User: My target is the CRIM domain of Sin1, a subunit of target of rapamycin complex 2 in Schizosaccharomyces pombe: TSALRALLEHKENSSQNGPLAENFATFSGHAESNALRLNIYFPSSESPSKPLFVELRKNVLVSEAIGYILLQYVNQQLVPPIEDEAQNPNYWNLRIVEDDGELDEDFPALDRVGPLSKFGFDAFALVKATPAQIKENQ

My starting binder is this nanobody: EVQLVESGGGLVQPGGSLTLSCAASGSTSGISLYAWYRQAPGKKRELVAGIIGPDVYYYADSVKGRFTISRDNAKNSVYLQMNSLRAEDTAVYYCAVQYSGEGSRKHWGQGTLVTVSS

Backbone model:
């Protein structure tokens, strides 16, 4: 419920009501019949082979999807918690995966300005950006 | 199951050109990634070029401007045009594909050897 979410965001340093929610909740595909329905893996989480199911608007850009996915990580209180500074889409990239969320280590992070739907996959991983990548993503 | 057969490798002088071909047969519907990788002796296999979906192209920095990946969907084939070849391009070149969902692991061809030597 909205009240519960507000309380949880206070405990998470207002992550639910903070800039992530304000900027990225709008990209939810929940109400759309043609939504992108994706399994997202989190290699930096305690359960790297367990995906989170997300629904995104069909026309979402990769950068917008990263923000929405990050919001879902925080809202679902996945562990370890993401530090406030890193609750910023520029600290993360999406990458393609193989079975069980195994990263494709040879293929680079997805271009952030392109539509996510162009990649044709139904699963990706949200991975930490390196310091050089964080600078590039800004 | 998809089968991939590479061809077009060989011995070429520095500065020369080769075109590699990869013919896919069998279960070819639902492929979202077509890629060329290479592996030099004693080194890790590395991505050279790839096509994701209809029009997302990637090239390794070492080959940008010299290599071009292309695809012919009617023939289920992918090509690598290699120009301005250098000694460091010597490697076994592998075609790889990945399905969009089911069978998301990469499927690999047997490889074709490219040797760049004077």

How does it sit?

Reply: The structures and outcomes here are model predictions, so experiments might show something different. Numbering runs sequentially along each chain, with no antibody scheme.

Binder L33, L47, I52, V56 and Y58 cover a hydrophobic patch around target F107, F119 and F121. Binder S32, Q98 and S100 hydrogen-bond to the target's backbone. In CDR3, R105 and K106 form salt bridges with acidic target residues, while D55 in CDR2 pairs with target K118.

User: What is the net effect on binding of S100A?

Reply: None is predicted, so the starting design remains the running best. In CDR3, S100 shares a backbone hydrogen bond with target D122, whereas alanine only grazes target G120, F121 and D122. New contacts elsewhere, including one between binder S104 and target D99, may compensate.

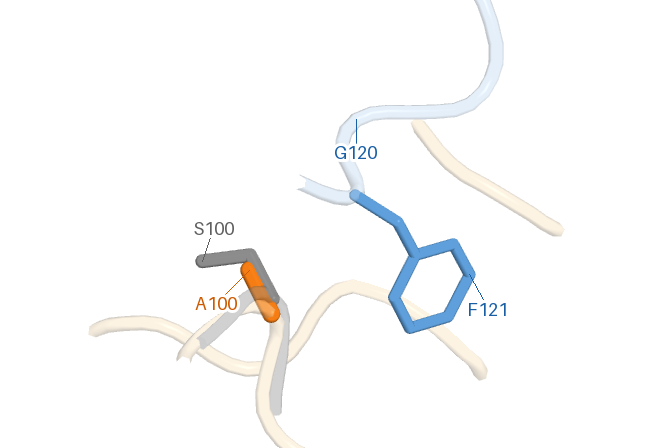
S100A beside target G120 and F121, with the old side chain gray, the new one orange and target residues blue. These views use one predicted model apiece and draw its polar contacts as dashes; the discussion ignores those that don't recur across predictions.

User: Would S100A with R105K bind any differently?

Reply: Essentially no differently, by prediction. Lysine still rests against target D99 but lacks arginine's salt bridges to target E98, D99 and E102, suggesting those are dispensable. This time A100 keeps the backbone bond to target D122.

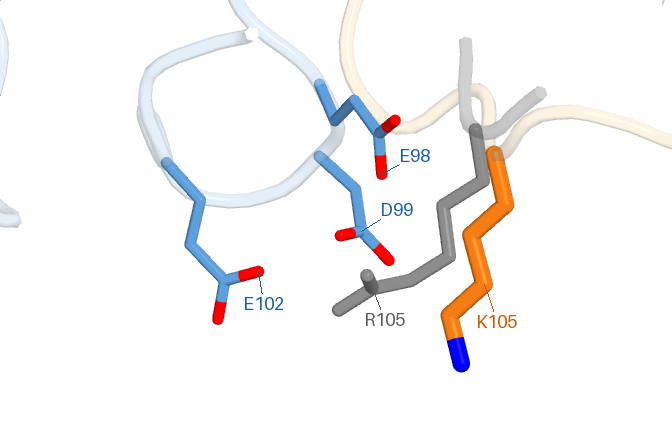
R105K with target E98, D99 and E102.

User: Does Q98R help, hurt or do neither?

Reply: Neither, as modelled. Like glutamine, arginine at this CDR3 position bonds to the backbone of target V97 and lies against F121. It adds contact with target E98 and a salt bridge to D104, but binder R105 loses its hold on target D99, possibly cancelling the gain.

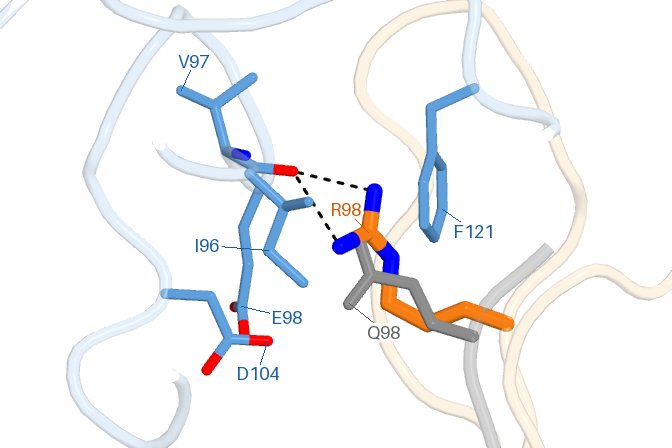
Q98R with target V97, E98, D104 and F121.

User: Is binding gained or reduced with K106F?

Reply: Predicted binding is greatly reduced. In CDR3, K106 forms salt bridges with target E98 and D104, which uncharged phenylalanine cannot do. The mutant cannot be placed reliably on the target, so blaming the lost charge is an inference.

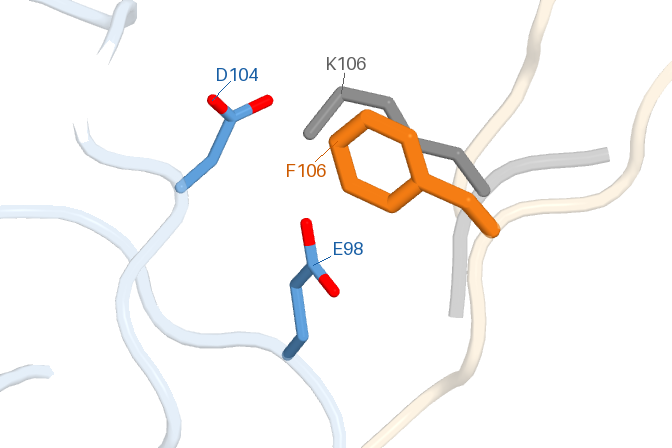
K106F with target E98 and D104.

User: Might Y58K bind more poorly?

Reply: No, similar binding is expected. In CDR2, tyrosine lies against target F107 and P108. Lysine keeps only the F107 contact, so the ring appears unnecessary.

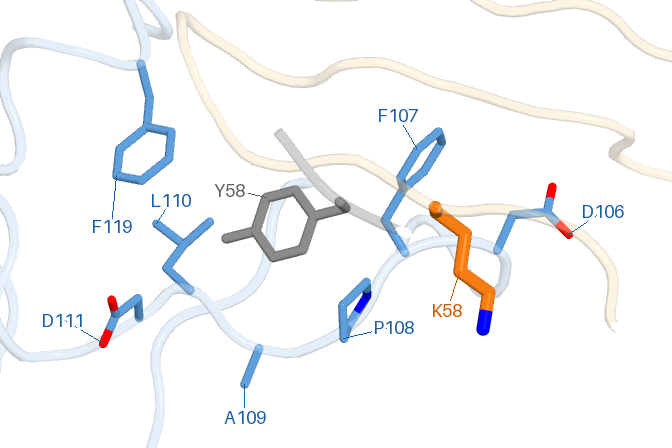
Y58K with target F107, P108 and their neighbors.

User: What is the net effect of S104H?

Reply: A predicted gain, making this mutant the running best. Serine in CDR3 only skims target V97, E98 and D99. Histidine bonds through its backbone to target D99, and binder K106 gains a backbone bond to target E98, so the loop may be better seated.

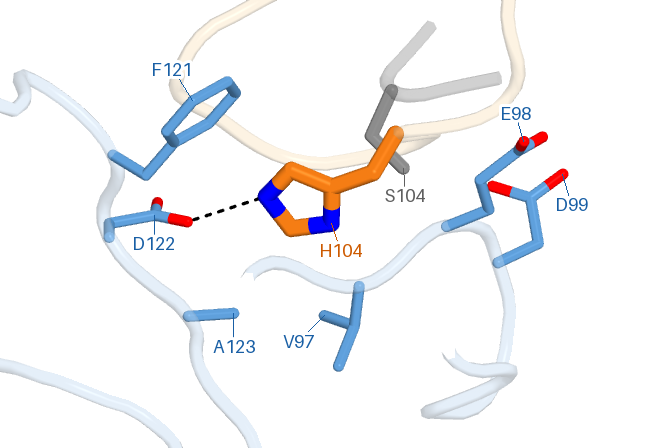
S104H with target V97, E98, D99 and D122.

User: Would G103D with H104S bind any differently from that running best?

Reply: Yes, more weakly, by prediction. Glycine made little contact with target D99, and aspartate puts a like charge beside it. The restored serine still hydrogen-bonds to that residue, while binder I52 loses contact with target F121. This mutant alone cannot apportion the blame.

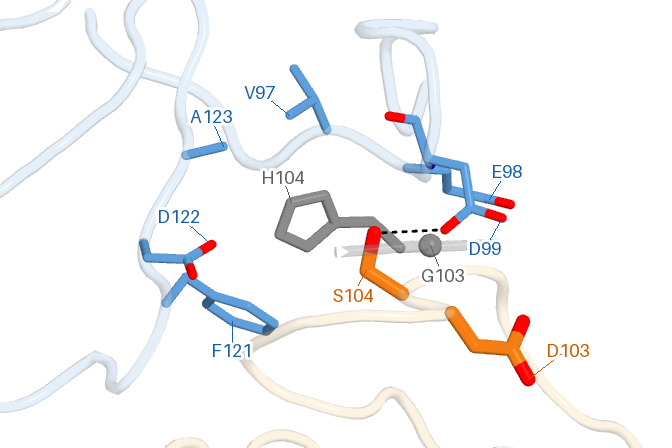
G103D and H104S with target E98, D99 and D122.

User: How does E102P with H104S rate?

Reply: It hurts predicted binding slightly. At binder position 102, glutamate and proline alike hardly reach target D122. Serine keeps backbone bonding to target D99, but binder R105 loses its own. Both paired replacements remove H104, which may be their shared cost.

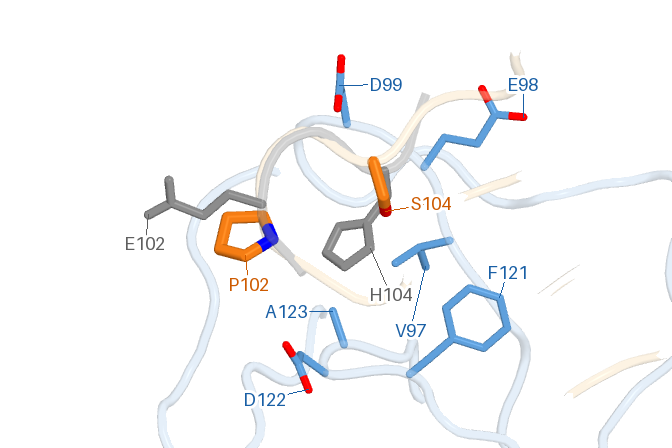
E102P and H104S with target E98, D99 and D122.

User: Is binding gained or reduced with G103D alone?

Reply: Neither, as computed. Aspartate still sits near target D99, yet the like charge is tolerated with H104 present. That points to histidine's removal as a contributor to the earlier loss.

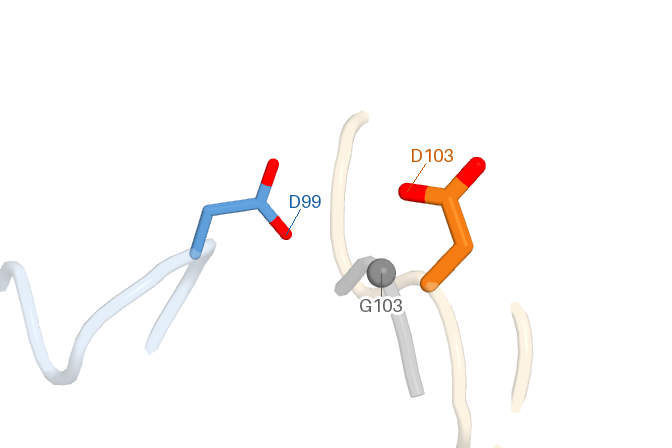
G103D with target D99.

User: Might E102P alone bind more poorly?

Reply: No, binding is expected to be similar. Proline stays as marginal to target D122 as glutamate was, and the loop apparently accepts its rigidity. The running best still carries only S104H.

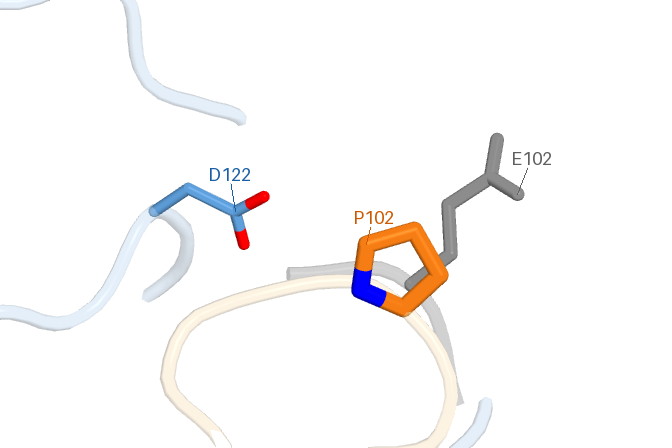
E102P with target D122.

User: What is the net effect of S32N with E102P?

Reply: A predicted gain, and both replacements join the running best. In CDR1, serine bonded to the backbone of target G120 and touched F121. Asparagine bonds to the backbone of target F119 and nestles against both G120 and F121, while the proline remains peripheral. Since E102P alone was neutral, S32N probably supplies the gain, at least in this pairing.

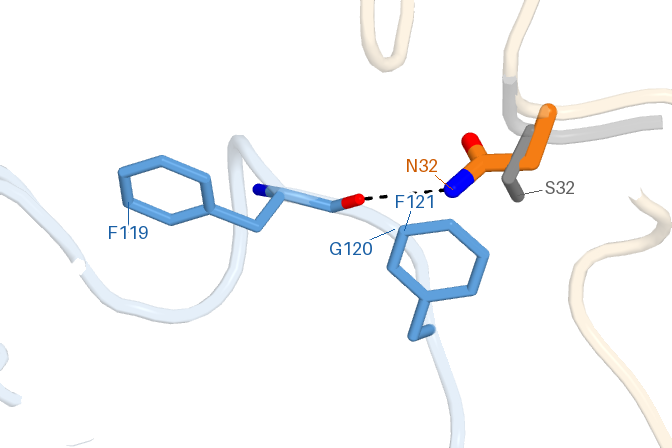
S32N with target F119, G120 and F121.

User: Would H104S now change binding?

Reply: Essentially not, by prediction, so H104 stays. Here histidine touches target E98 and hydrogen-bonds to D99 and D122, while serine keeps only a backbone bond with D99. A new salt bridge from binder R45 to target D106 may compensate, though it also appeared in the weaker serine mutants. Histidine's value seems to depend on context.

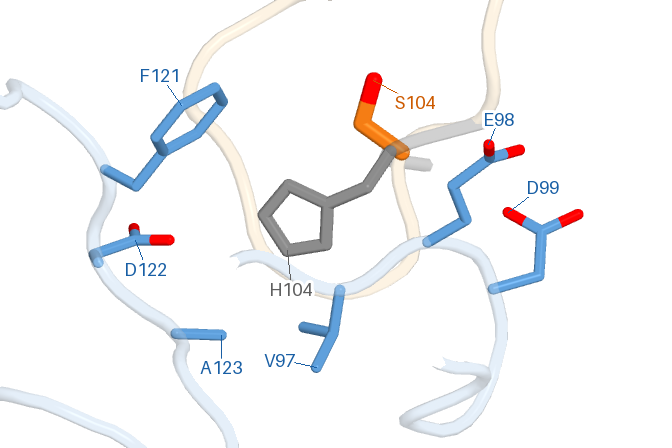
H104S with target E98, D99 and D122.

User: Does K106Y help, hurt or do neither?

Reply: It hurts predicted binding severely. Tyrosine contacts target E98, D104 and F107 and hydrogen-bonds to D104, but lysine's salt bridges are gone. Together with K106F, this suggests that an aromatic ring cannot replace the positive charge here.

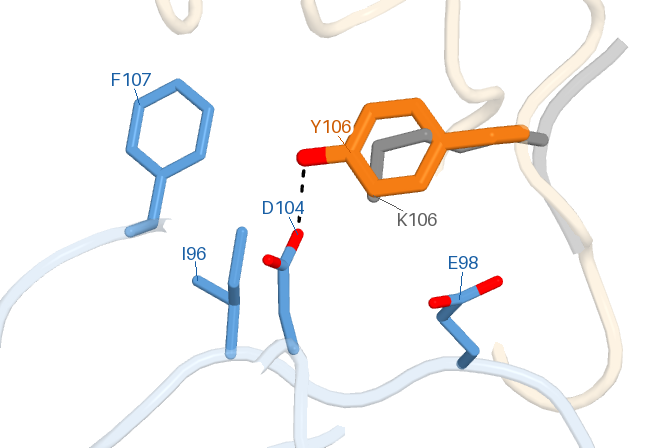
K106Y with target I96, E98, D104 and F107.

User: Is binding gained or reduced with Q98R on this running best?

Reply: Reduced, as modelled. Arginine again keeps glutamine's contacts and bridges to target D104. Now, however, binder S100, H104 and K106 lose backbone bonds to target D122, D99 and E98, respectively. The longer side chain, tolerated earlier, may disturb how CDR3 currently sits.

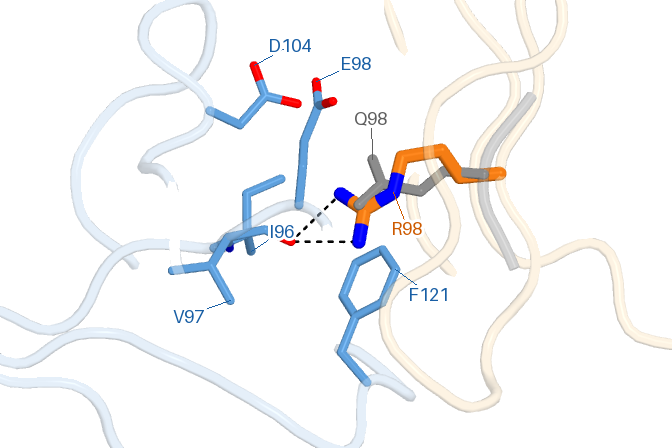
Q98R with target V97, E98, D104 and F121.

User: Might R105K alone bind more poorly?

Reply: No, similar binding is expected, and R105 stays. Both residues lean on target D99 and bond to it through their backbone, which needs no particular chemistry at the side chain's tip.

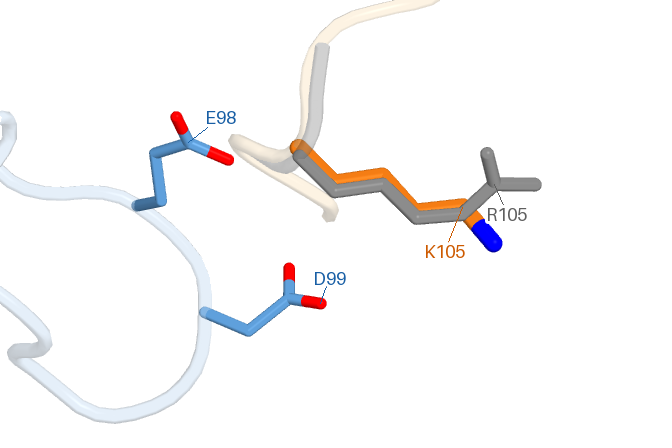
R105K with target E98 and D99.

User: What is the net effect of G50I with Q98F?

Reply: A predicted loss. Isoleucine in CDR2 meets target F107, which glycine scarcely reached. Phenylalanine contacts target I96, F107 and F121 but gives up glutamine's bond to V97. The binder shifts, and its N32 loses its grip on target F119, G120 and F121. The added bulk may displace it, though neither replacement is isolated.

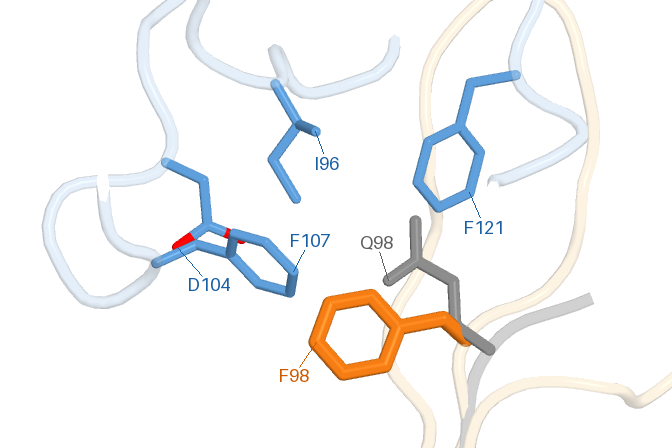
Q98F with target I96, D104, F107 and F121, the old binder overlaid on the new pose.

User: Would Q98Y bind any differently?

Reply: Yes, far more weakly, by prediction. Tyrosine touches target I96 and F121 and bonds to D104, but loses the V97 backbone bond. The pose shifts again, taking binder N32 and L33 off target F121. A ring seems to fit poorly here despite the hydrophobic neighbors.

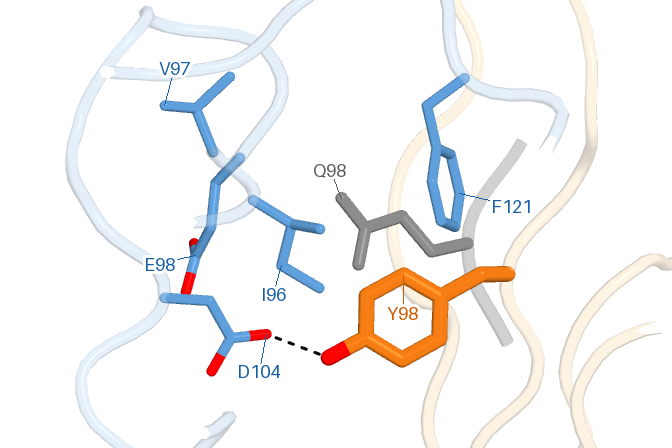
Q98Y with target I96, V97, D104 and F121.

User: How does G103H rate?

Reply: It helps predicted binding and joins the running best. Like glycine, histidine only brushes target D99, so its own contacts do not explain the gain. Binder S100 adds a bond to the backbone of target G120, hinting at an effect on loop shape.

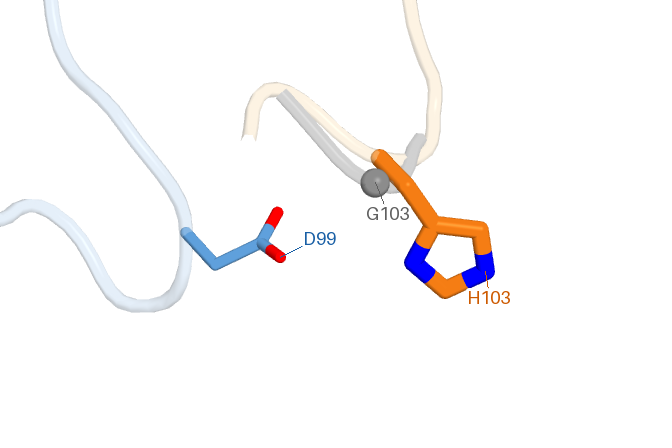
G103H with target D99.

User: Is binding gained or reduced with D55Y?

Reply: Neither, as computed, so D55 stays. By now the aspartate makes little contact with target K118. Tyrosine rests against that lysine, but binder S100 loses its bond to target G120, perhaps an even trade.

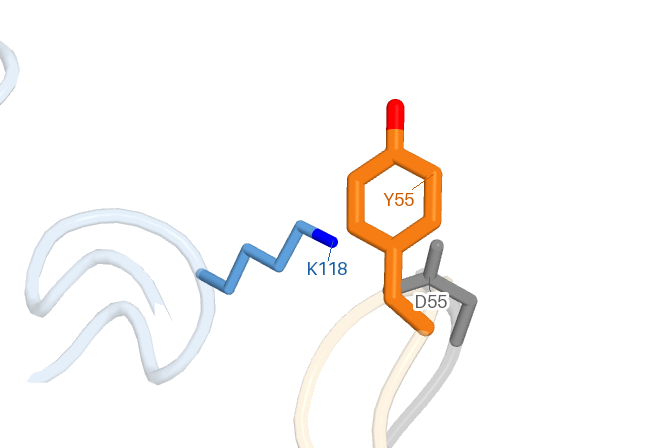
D55Y with target K118.

User: Which design is best overall?

Reply: The one carrying S32N, E102P, G103H and S104H. It is predicted to bind far better than the start, with a confidently modelled interface.

Its sequence is: EVQLVESGGGLVQPGGSLTLSCAASGSTSGINLYAWYRQAPGKKRELVAGIIGPDVYYYADSVKGRFTISRDNAKNSVYLQMNSLRAEDTAVYYCAVQYSGPHHRKHWGQGTLVTVSS

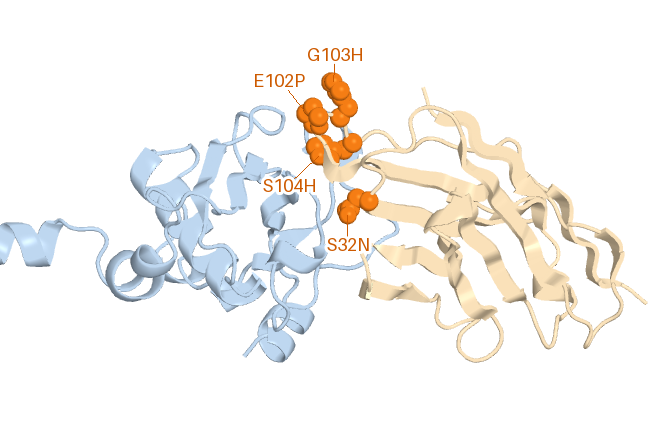
The whole final complex, with the target pale blue, the binder pale orange and side chains that differ from the start as orange spheres.

User: What does this target want from a binder?

Reply: The predictions favor a positive charge at binder position 106, where lysine meets target E98 and D104, and a slim polar glutamine at 98 that bonds to the backbone of target V97. They also favor asparagine at binder position 32, fitted against target F119 to F121. Binder L33, L47, I52 and V56 provide hydrophobic cover for the target's phenylalanines, though no mutant tests them directly.

Within CDR3, the predictions favor backbone bonds to target E98, D99 and D122, along with histidines at binder positions 103 and 104, the first perhaps acting indirectly and the second depending on context. Binder positions 55, 58, 100, 102 and 105 tolerate the replacements tried.

They disfavor aromatic rings at binder positions 106 and 98, and arginine at 98 is neutral at best. Extra contacts at those positions do not appear to repay a lost salt bridge or a displaced loop.